# Reading a minibinder's interface with a ParB/Sulfiredoxin domain

The target, a ParB/Sulfiredoxin domain-containing protein from a viral metagenome: MNESIDSIQTSIALGLFNTKQQAINAHKKAKRVLFPLEYSNNFLDNFRSVRLSSVPYPTKDRQRGQADLDSVEFHRRKLRETGTTEPIWIAQKGNLHILLDGAHRLAAAARENIKQLPAYIVTVKV

The starting binder, 74 residues long: MPIFLFFDPDSRDDIRFQLLSLLEFLEKNKEKLRRKRIKRTSKAIKKFLKKNPDFGKKNFKKGKKLIRRILRNI

Predicted structure:
Amino acid sequence: MNESIDSIQTSIALGLFNTKQQAINAHKKAKRVLFPLEYSNNFLDNFRSVRLSSVPYPTKDRQRGQADLDSVEFHRRKLRETGTTEPIWIAQKGNLHILLDGAHRLAAAARENIKQLPAYIVTVKV
Amino acid sequence: MPIFLFFDPDSRDDIRFQLLSLLEFLEKNKEKLRRKRIKRTSKAIKKFLKKNPDFGKKNFKKGKKLIRRILRNI
């Protein structure tokens, strides 16, 4: 049974579930799919413009930007070596998809021109 | 059309983008949602963005709370 503590914590922080147990149960029921990267255009625009490009000085924010770049490069190397990643975690509420975990993996896949990634889809009731 | 949003509850820089993305989602899905709720939510987002044009640390918590409320009620 695959569970992501980070994904569960993020889903609770975003208010997607009323209780921790509800979040855990929804994660246990998650379906594993191949998720098309074309659905992530808003993520890629946001991640690039906000996280990867915007910190001009050696401050806490700049150091975080470099850590994001390093993590993306690490996952790019793993993609080149293995062809895949550990599944990312996505909440789906109707047509809305919310990335819960796997931002650097998704960014790395886009930069490697990968068209799909494995993902766990956590259903949030409408 | 699926709309994919990035949420990082600890990222202050992401809140403006996330609110703009939610506004886009609401506009594109108005046929599937209650029209009155869409108008109310869209107005709240627009008002928040207008009131907070310099999006930084001081409006992070307010923006995050607004996003949580919107996500719960969509």
């Amino acid at each position: 049974m695959n569970e992501s503590i980070d994904s569960i914590q993020t889903s609770i922080a975003l208010g997607l579930f009323n209780t921790k147990q509800q979040a855990i149960n929804a994660h246990k029921k998650a379906k594993r799919v191949l998720f098309p990267l074309e659905y992530s255009n808003n993520f890629l625009d946001n991640f690039r413009s906000v996280r990867l490009s915007s910190v001009p000085y050696p401050t806490k924010d700049r150091q975080r930007g470099q850590a994001d770049l390093d993590s993306v490069e690490f996952h790019r190397r793993k993609l080149r070596e293995t062809g895949t990643t550990e599944p990312i975690w996505i909440a789906q509420k109707g047509n809305l998809h919310i990335l819960l975990d796997g931002a650097h993996r998704l960014a790395a896949a886009a930069r490697e021109n990968i068209k799909q990634l494995p993902a766990y889809i956590v259903t949030v009731k409408v | 059309m699926p709309i994919f949003l990035f949420f990082d509850p600890d990222s202050r820089d992401d809140i403006r983008f996330q609110l703009l993305s939610l506004l886009e989602f609401l506009e594109k899905n108005k046929e599937k949602l209650r029209r009155k709720r869409i108008k109310r939510t869209s107005k709240a987002i627009k008002k928040f963005l207008k009131k907070n044009p310099d999006f930084g640390k001081k409006n992070f918590k307010k923006g995050k709370k607004l996003i949580r409320r919107i996500l719960r009620n969509i």

The binder's first strand pairs with target His97 and Leu99, beside a hydrophobic patch around target Phe35 and Phe43. Its first helix faces target Asn46 and Arg51, and its third reaches target Leu14 and Lys93.

All structures and binding outcomes here are computed, not observed. Each step changes binder residues in the baseline, the best design so far.

## The chain ends and the loop after the strand

Step 1. Does Pro2→Gln/Leu71→Glu/Ile74→Val weaken binding?

Prediction: Yes, greatly, and no reliable pose emerges. In the baseline, Pro2 rests against target Tyr39 and His97, and Leu71 against target Leu14, Leu16 and Ile98. A carboxylate probably suits that greasy patch poorly, though no change is tested alone.

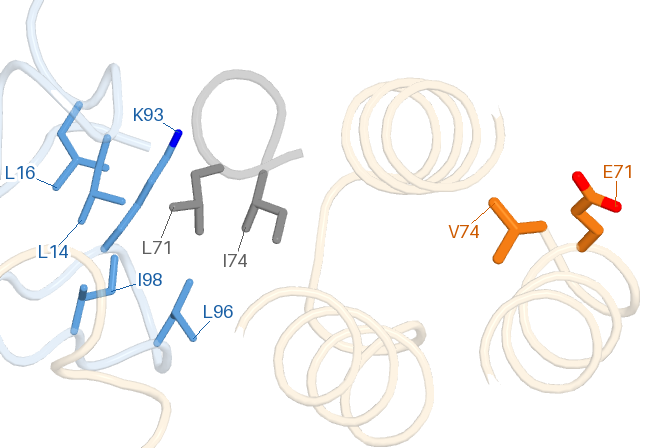
Leu71→Glu/Ile74→Val laid onto the baseline pose near target Leu14, Lys93 and Ile98, with old side chains gray, new ones orange and target residues blue. In every panel, a dashed line is a polar contact in that particular model; the discussion ignores those that don't recur across predictions.

Step 2. Does Phe6→Tyr/Asp14→Asn/Phe17→Asn retain, exceed or fall short of the baseline's binding?

Prediction: It exceeds it, becoming the baseline. Tyr6 keeps target Phe43 and Ala103, adds Phe47 and Leu99, and hydrogen-bonds to Arg51. Asn14 gives up a salt bridge to that arginine, while Asn17 replaces packing on target Asn46 with a hydrogen bond. Polar partners plausibly suit this rim, but the changes share the credit.

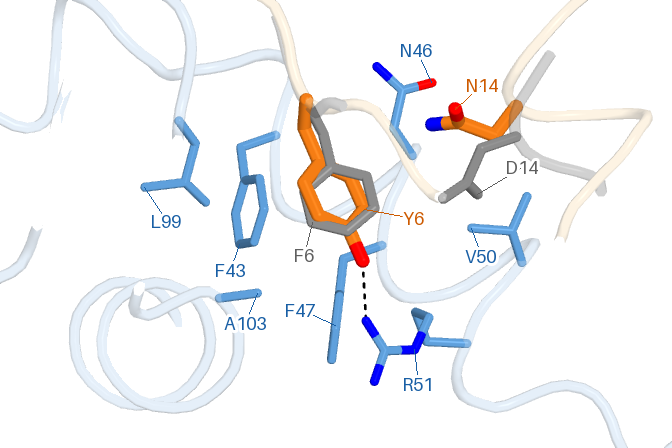
Phe6→Tyr/Asp14→Asn near target Phe43, Phe47 and Arg51.

Step 3. Does Tyr6→Met/Lys57→Asp show enhanced affinity?

Prediction: No, diminished. Met6 still touches target Phe43 and Phe47 but loses Leu99, Ala103 and the bond to Arg51. Position 57 has no lasting contact either way, so the missing ring and hydroxyl are the likelier cause.

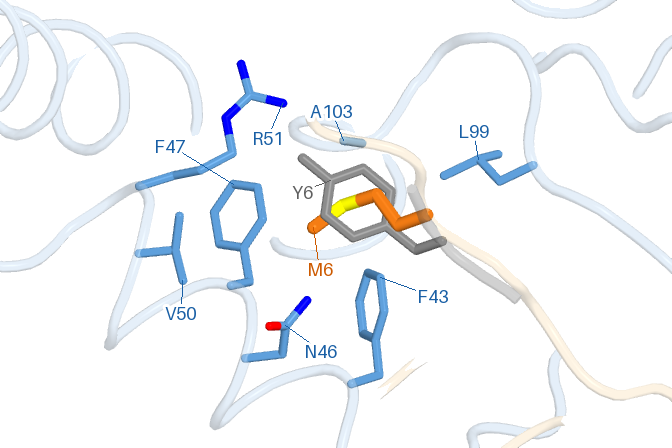
Tyr6→Met near target Phe43, Arg51 and Leu99.

Step 4. How does Asp10→Glu/Ser11→Ala affect affinity?

Prediction: Affinity decreases. Asp10 lies against target Arg64 and Ser11 against target Val50, and neither replacement holds a contact. Glutamate keeps the charge, suggesting that fit matters in this loop too.

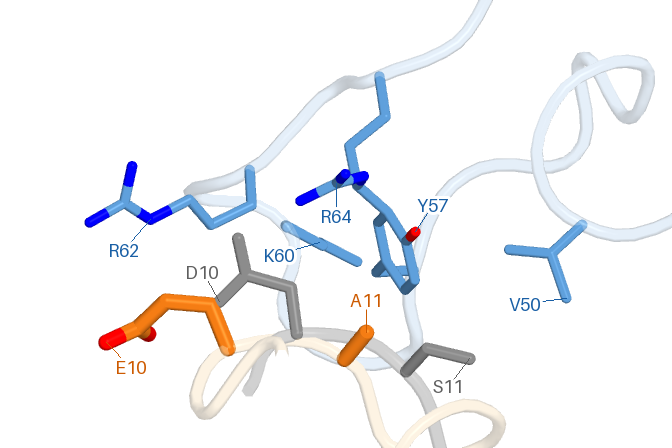
Asp10→Glu/Ser11→Ala near target Val50 and Arg64.

## The paired strand and its neighbours

Step 5. Is Leu5→Tyr/Lys57→His/Asn73→Gln likely to gain or lose affinity?

Prediction: Likely to lose it. Leu5 touches target Leu96 and Ile98 and makes backbone hydrogen bonds with His97 and Leu99. Tyr5 keeps only Ile98, and the binder shifts. The other two positions scarcely meet the target, so the bulky ring may be disrupting the pairing.

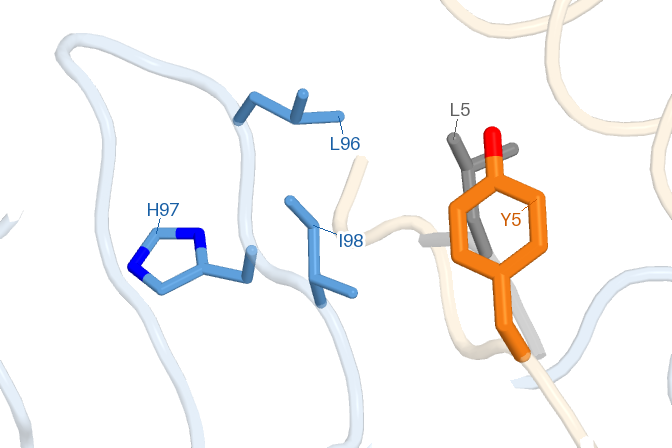
Leu5→Tyr beside target Leu96, His97 and Ile98.

Step 6. What is the net effect of Phe4→His/Leu71→Glu/Ile74→Phe on binding?

Prediction: A large loss, with no dependable pose. Phe4 normally nestles among target Phe35, Phe43, Leu99 and Leu106, where histidine's smaller, polar ring is probably a poor substitute. Glu71 also recurs from step 1, so the blame cannot be divided.

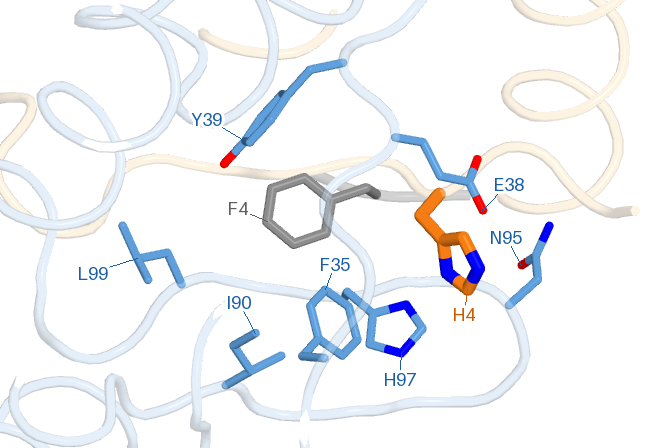
Phe4→His near target Phe35, His97 and Leu99.

Step 7. Does Leu5→Tyr/Asp8→Pro/Asp13→Glu weaken binding?

Prediction: Yes. The binder shifts again, and Tyr5 leaves the strand pairing for target Glu38, Phe43 and Leu106. Pro8 forfeits the aspartate's salt bridges to target Arg51 and Arg64, while Glu13 makes no lasting contact. Both the altered pairing and the lost charge could contribute.

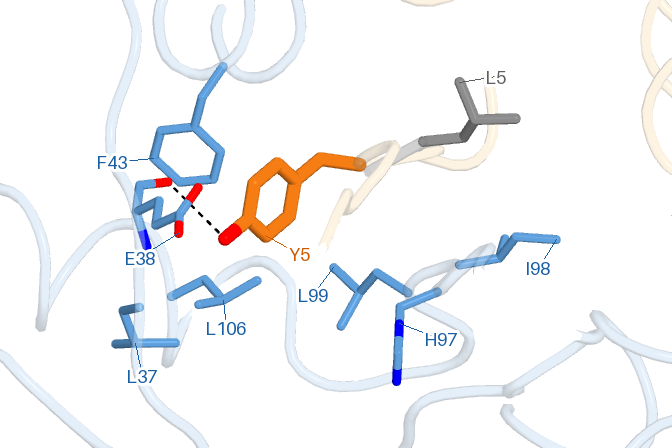
Leu5→Tyr near target Glu38, Phe43 and Leu106.

## The helices and the chain ends

Step 8. Does Phe60→Leu retain, exceed or fall short of the baseline's binding?

Prediction: It exceeds it and is carried forward. Neither side chain at this third-helix position steadily touches the target. Binder Arg72 newly meets target Gly15, perhaps because the helix settles differently, but direct contacts do not explain the gain.

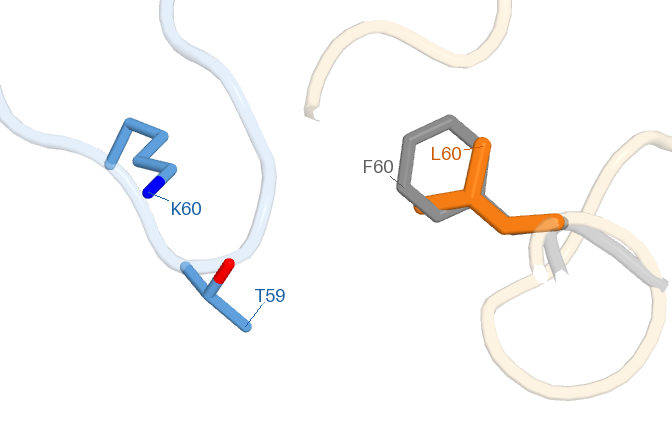
Phe60→Leu with target Thr59 and Lys60.

Step 9. Does Met1→Arg/Ser11→Arg show enhanced affinity?

Prediction: No, diminished. Position 1 stays free of the target. Arg11 trades serine's contact with target Val50 for a salt bridge to target Asp68, but also crowds target Arg64. Repulsion between the arginines may outweigh the new bridge.

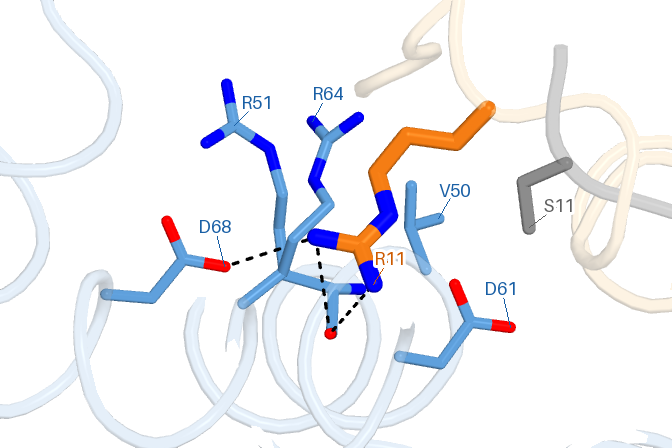
Ser11→Arg near target Arg64 and Asp68, with the old binder laid onto the new pose.

Step 10. How does Ile3→Val/Ser21→Ile affect affinity?

Prediction: Affinity increases, giving a new baseline. Val3 preserves the backbone bonds to target Asn95 and His97 and the packing on Leu96, while Ile21 only grazes target Asn42. Binder Met1 gains target Tyr39, but other contacts disappear, leaving the cause unclear.

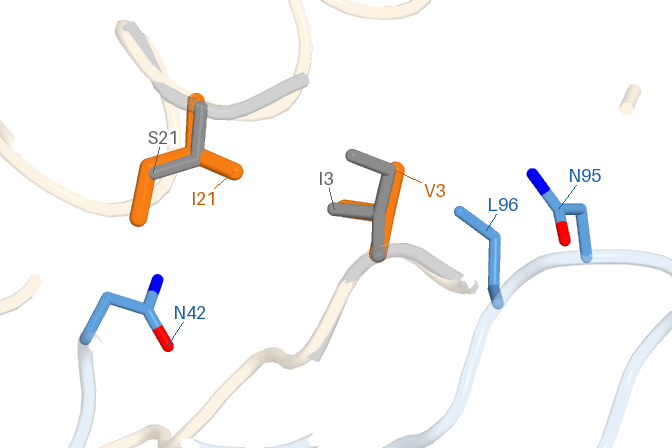
Ile3→Val/Ser21→Ile near target Asn42, Asn95 and Leu96.

Step 11. Is Ile74→Val likely to gain or lose affinity?

Prediction: Likely neither, so the baseline stays. Both side chains rest on target Leu96, and the extra carbon seems dispensable. This points toward the other two changes as the trouble in step 1.

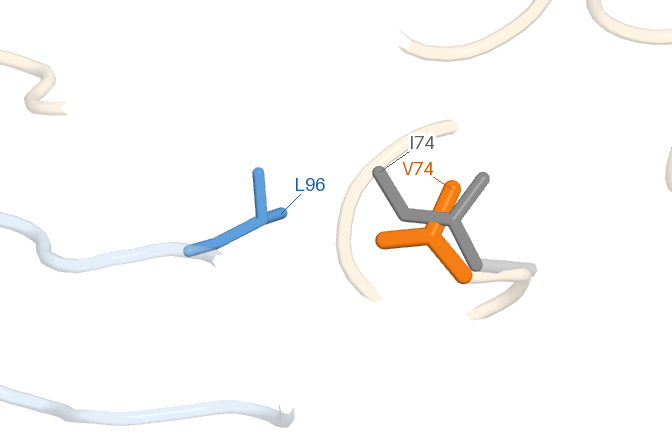
Ile74→Val beside target Leu96.

Step 12. What is the net effect of Met1→Ile/Leu22→Phe/Ile74→Phe on binding?

Prediction: A net loss. Ile1 lets go of target Tyr39. Both new rings lie on target Leu96, and residue 74 adds a backbone bond to target Lys93. However, binder Leu5 and Phe7 lose target Ile98, and Tyr6 loses target Phe47. Bulk at the edge may unseat the centre.

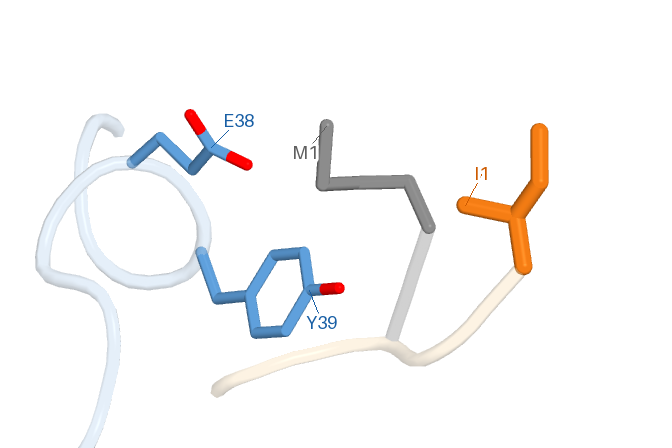
Met1→Ile near target Glu38 and Tyr39.

## The hydrophobic pocket and its rim

Step 13. Does Val3→Lys/Phe4→Leu/Leu5→Met weaken binding?

Prediction: Yes. Met5 keeps its backbone pairing, but Lys3 loses valine's bonds to target Asn95 and His97. Leu4 stays in the pocket yet no longer reaches target Ser40, Asn42 or Phe43. A frayed strand and a missing ring are both plausible causes.

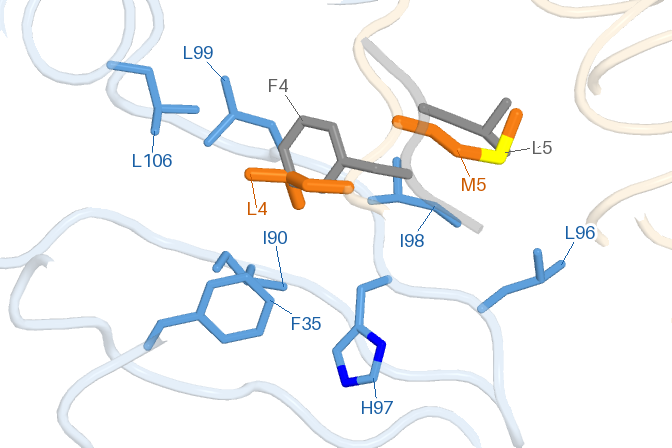
Phe4→Leu/Leu5→Met near target Phe35, His97 and Leu99.

Step 14. Does Pro2→Glu/Phe4→Met/Gln18→Arg retain, exceed or fall short of the baseline's binding?

Prediction: It falls far short, with no trustworthy pose. The changes remove Pro2 from target Tyr39 and His97, the Phe4 ring from its pocket, and Gln18, which hydrogen-bonds to target Asn46. As in step 1, a polar residue replaces Pro2, a suggestive but unproven link.

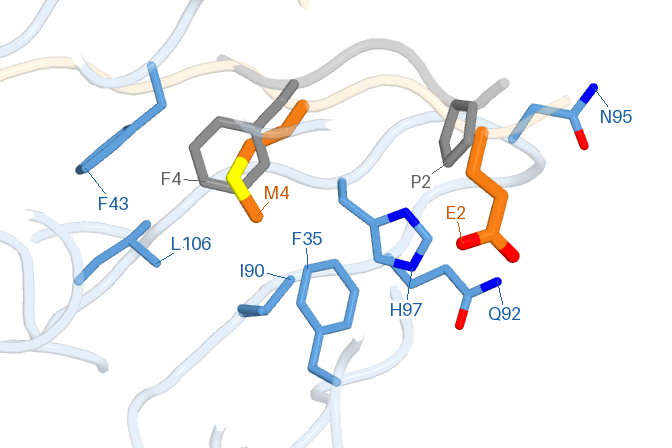
Pro2→Glu/Phe4→Met near target Phe35, Phe43 and His97.

Step 15. Does Phe7→Val/Lys61→Glu/Arg69→Asp show enhanced affinity?

Prediction: Yes, and it becomes the baseline. Val7 keeps target Leu14 but loses Ile98, and positions 61 and 69 have no steady target contact before or after. The contacts do not explain the gain, though reducing the binder's positive charge might help near the target's arginines.

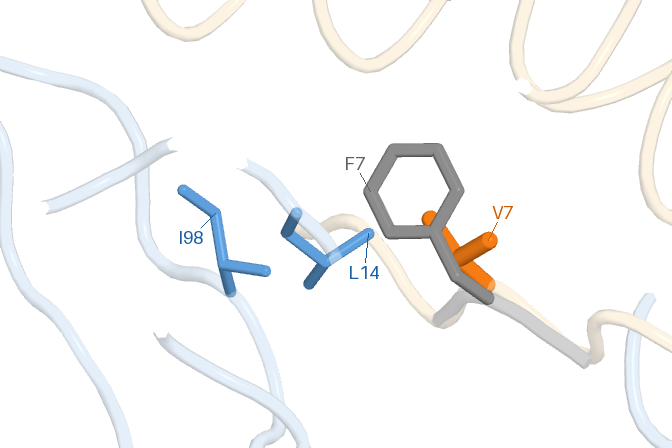
Phe7→Val near target Leu14 and Ile98.

Step 16. How does Met1→Phe/Phe4→Met/Ser11→Tyr affect affinity?

Prediction: Affinity decreases. Phe1 moves from target Tyr39 to Pro36 and Glu38, and Tyr11 reaches target Asn46. Met4 misses target Phe43 and Leu106, and binder Val3 loses its bond to target Asn95. The new peripheral contacts apparently cannot make up for a less well filled pocket.

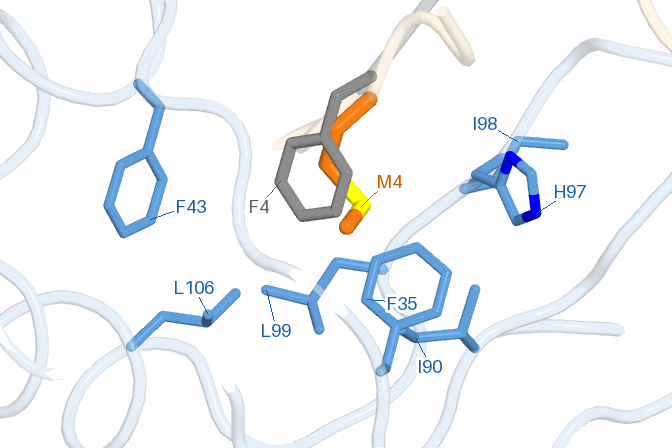
Phe4→Met near target Phe35, Phe43 and Leu106.

## What the target asks of a binder

The best design combines steps 2, 8, 10 and 15 and is predicted to bind far better than the start: MPVFLYVDPDSRDNIRNQLLILLEFLEKNKEKLRRKRIKRTSKAIKKFLKKNPDFGKKNLEKGKKLIRDILRNI

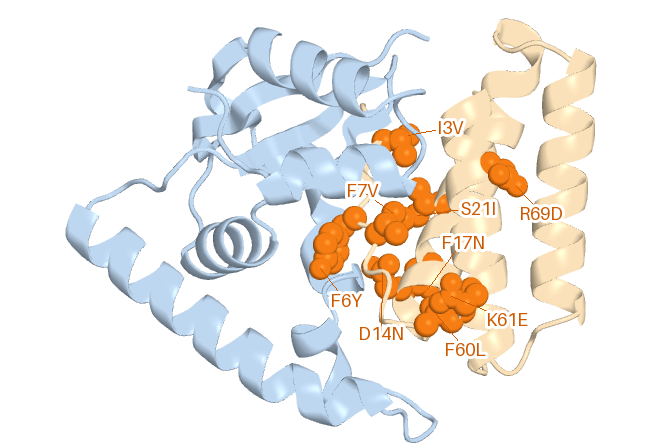
The whole final complex, with the target pale blue, the binder pale orange and side chains that differ from the start as orange spheres.

The predictions favor a strand at binder positions 3 to 5, paired with target Asn95, His97 and Leu99. They favor aliphatic side chains at 3 and 5, Phe4 in the hydrophobic pocket, and Tyr6 against target Phe43 and Phe47. Pro2 and Leu71 supply nonpolar packing on either side, while valine suffices at 7 and 74. At the polar rim, they favor Asp10 beside target Arg64, and amides at 14, 17 and 18 around target Asn46.

They disfavor replacing Pro2, Phe4 or Tyr6, and placing tyrosine at 5, arginine at 11 or glutamate at 71. Each of these changes comes bundled with others, so the warnings remain inferences.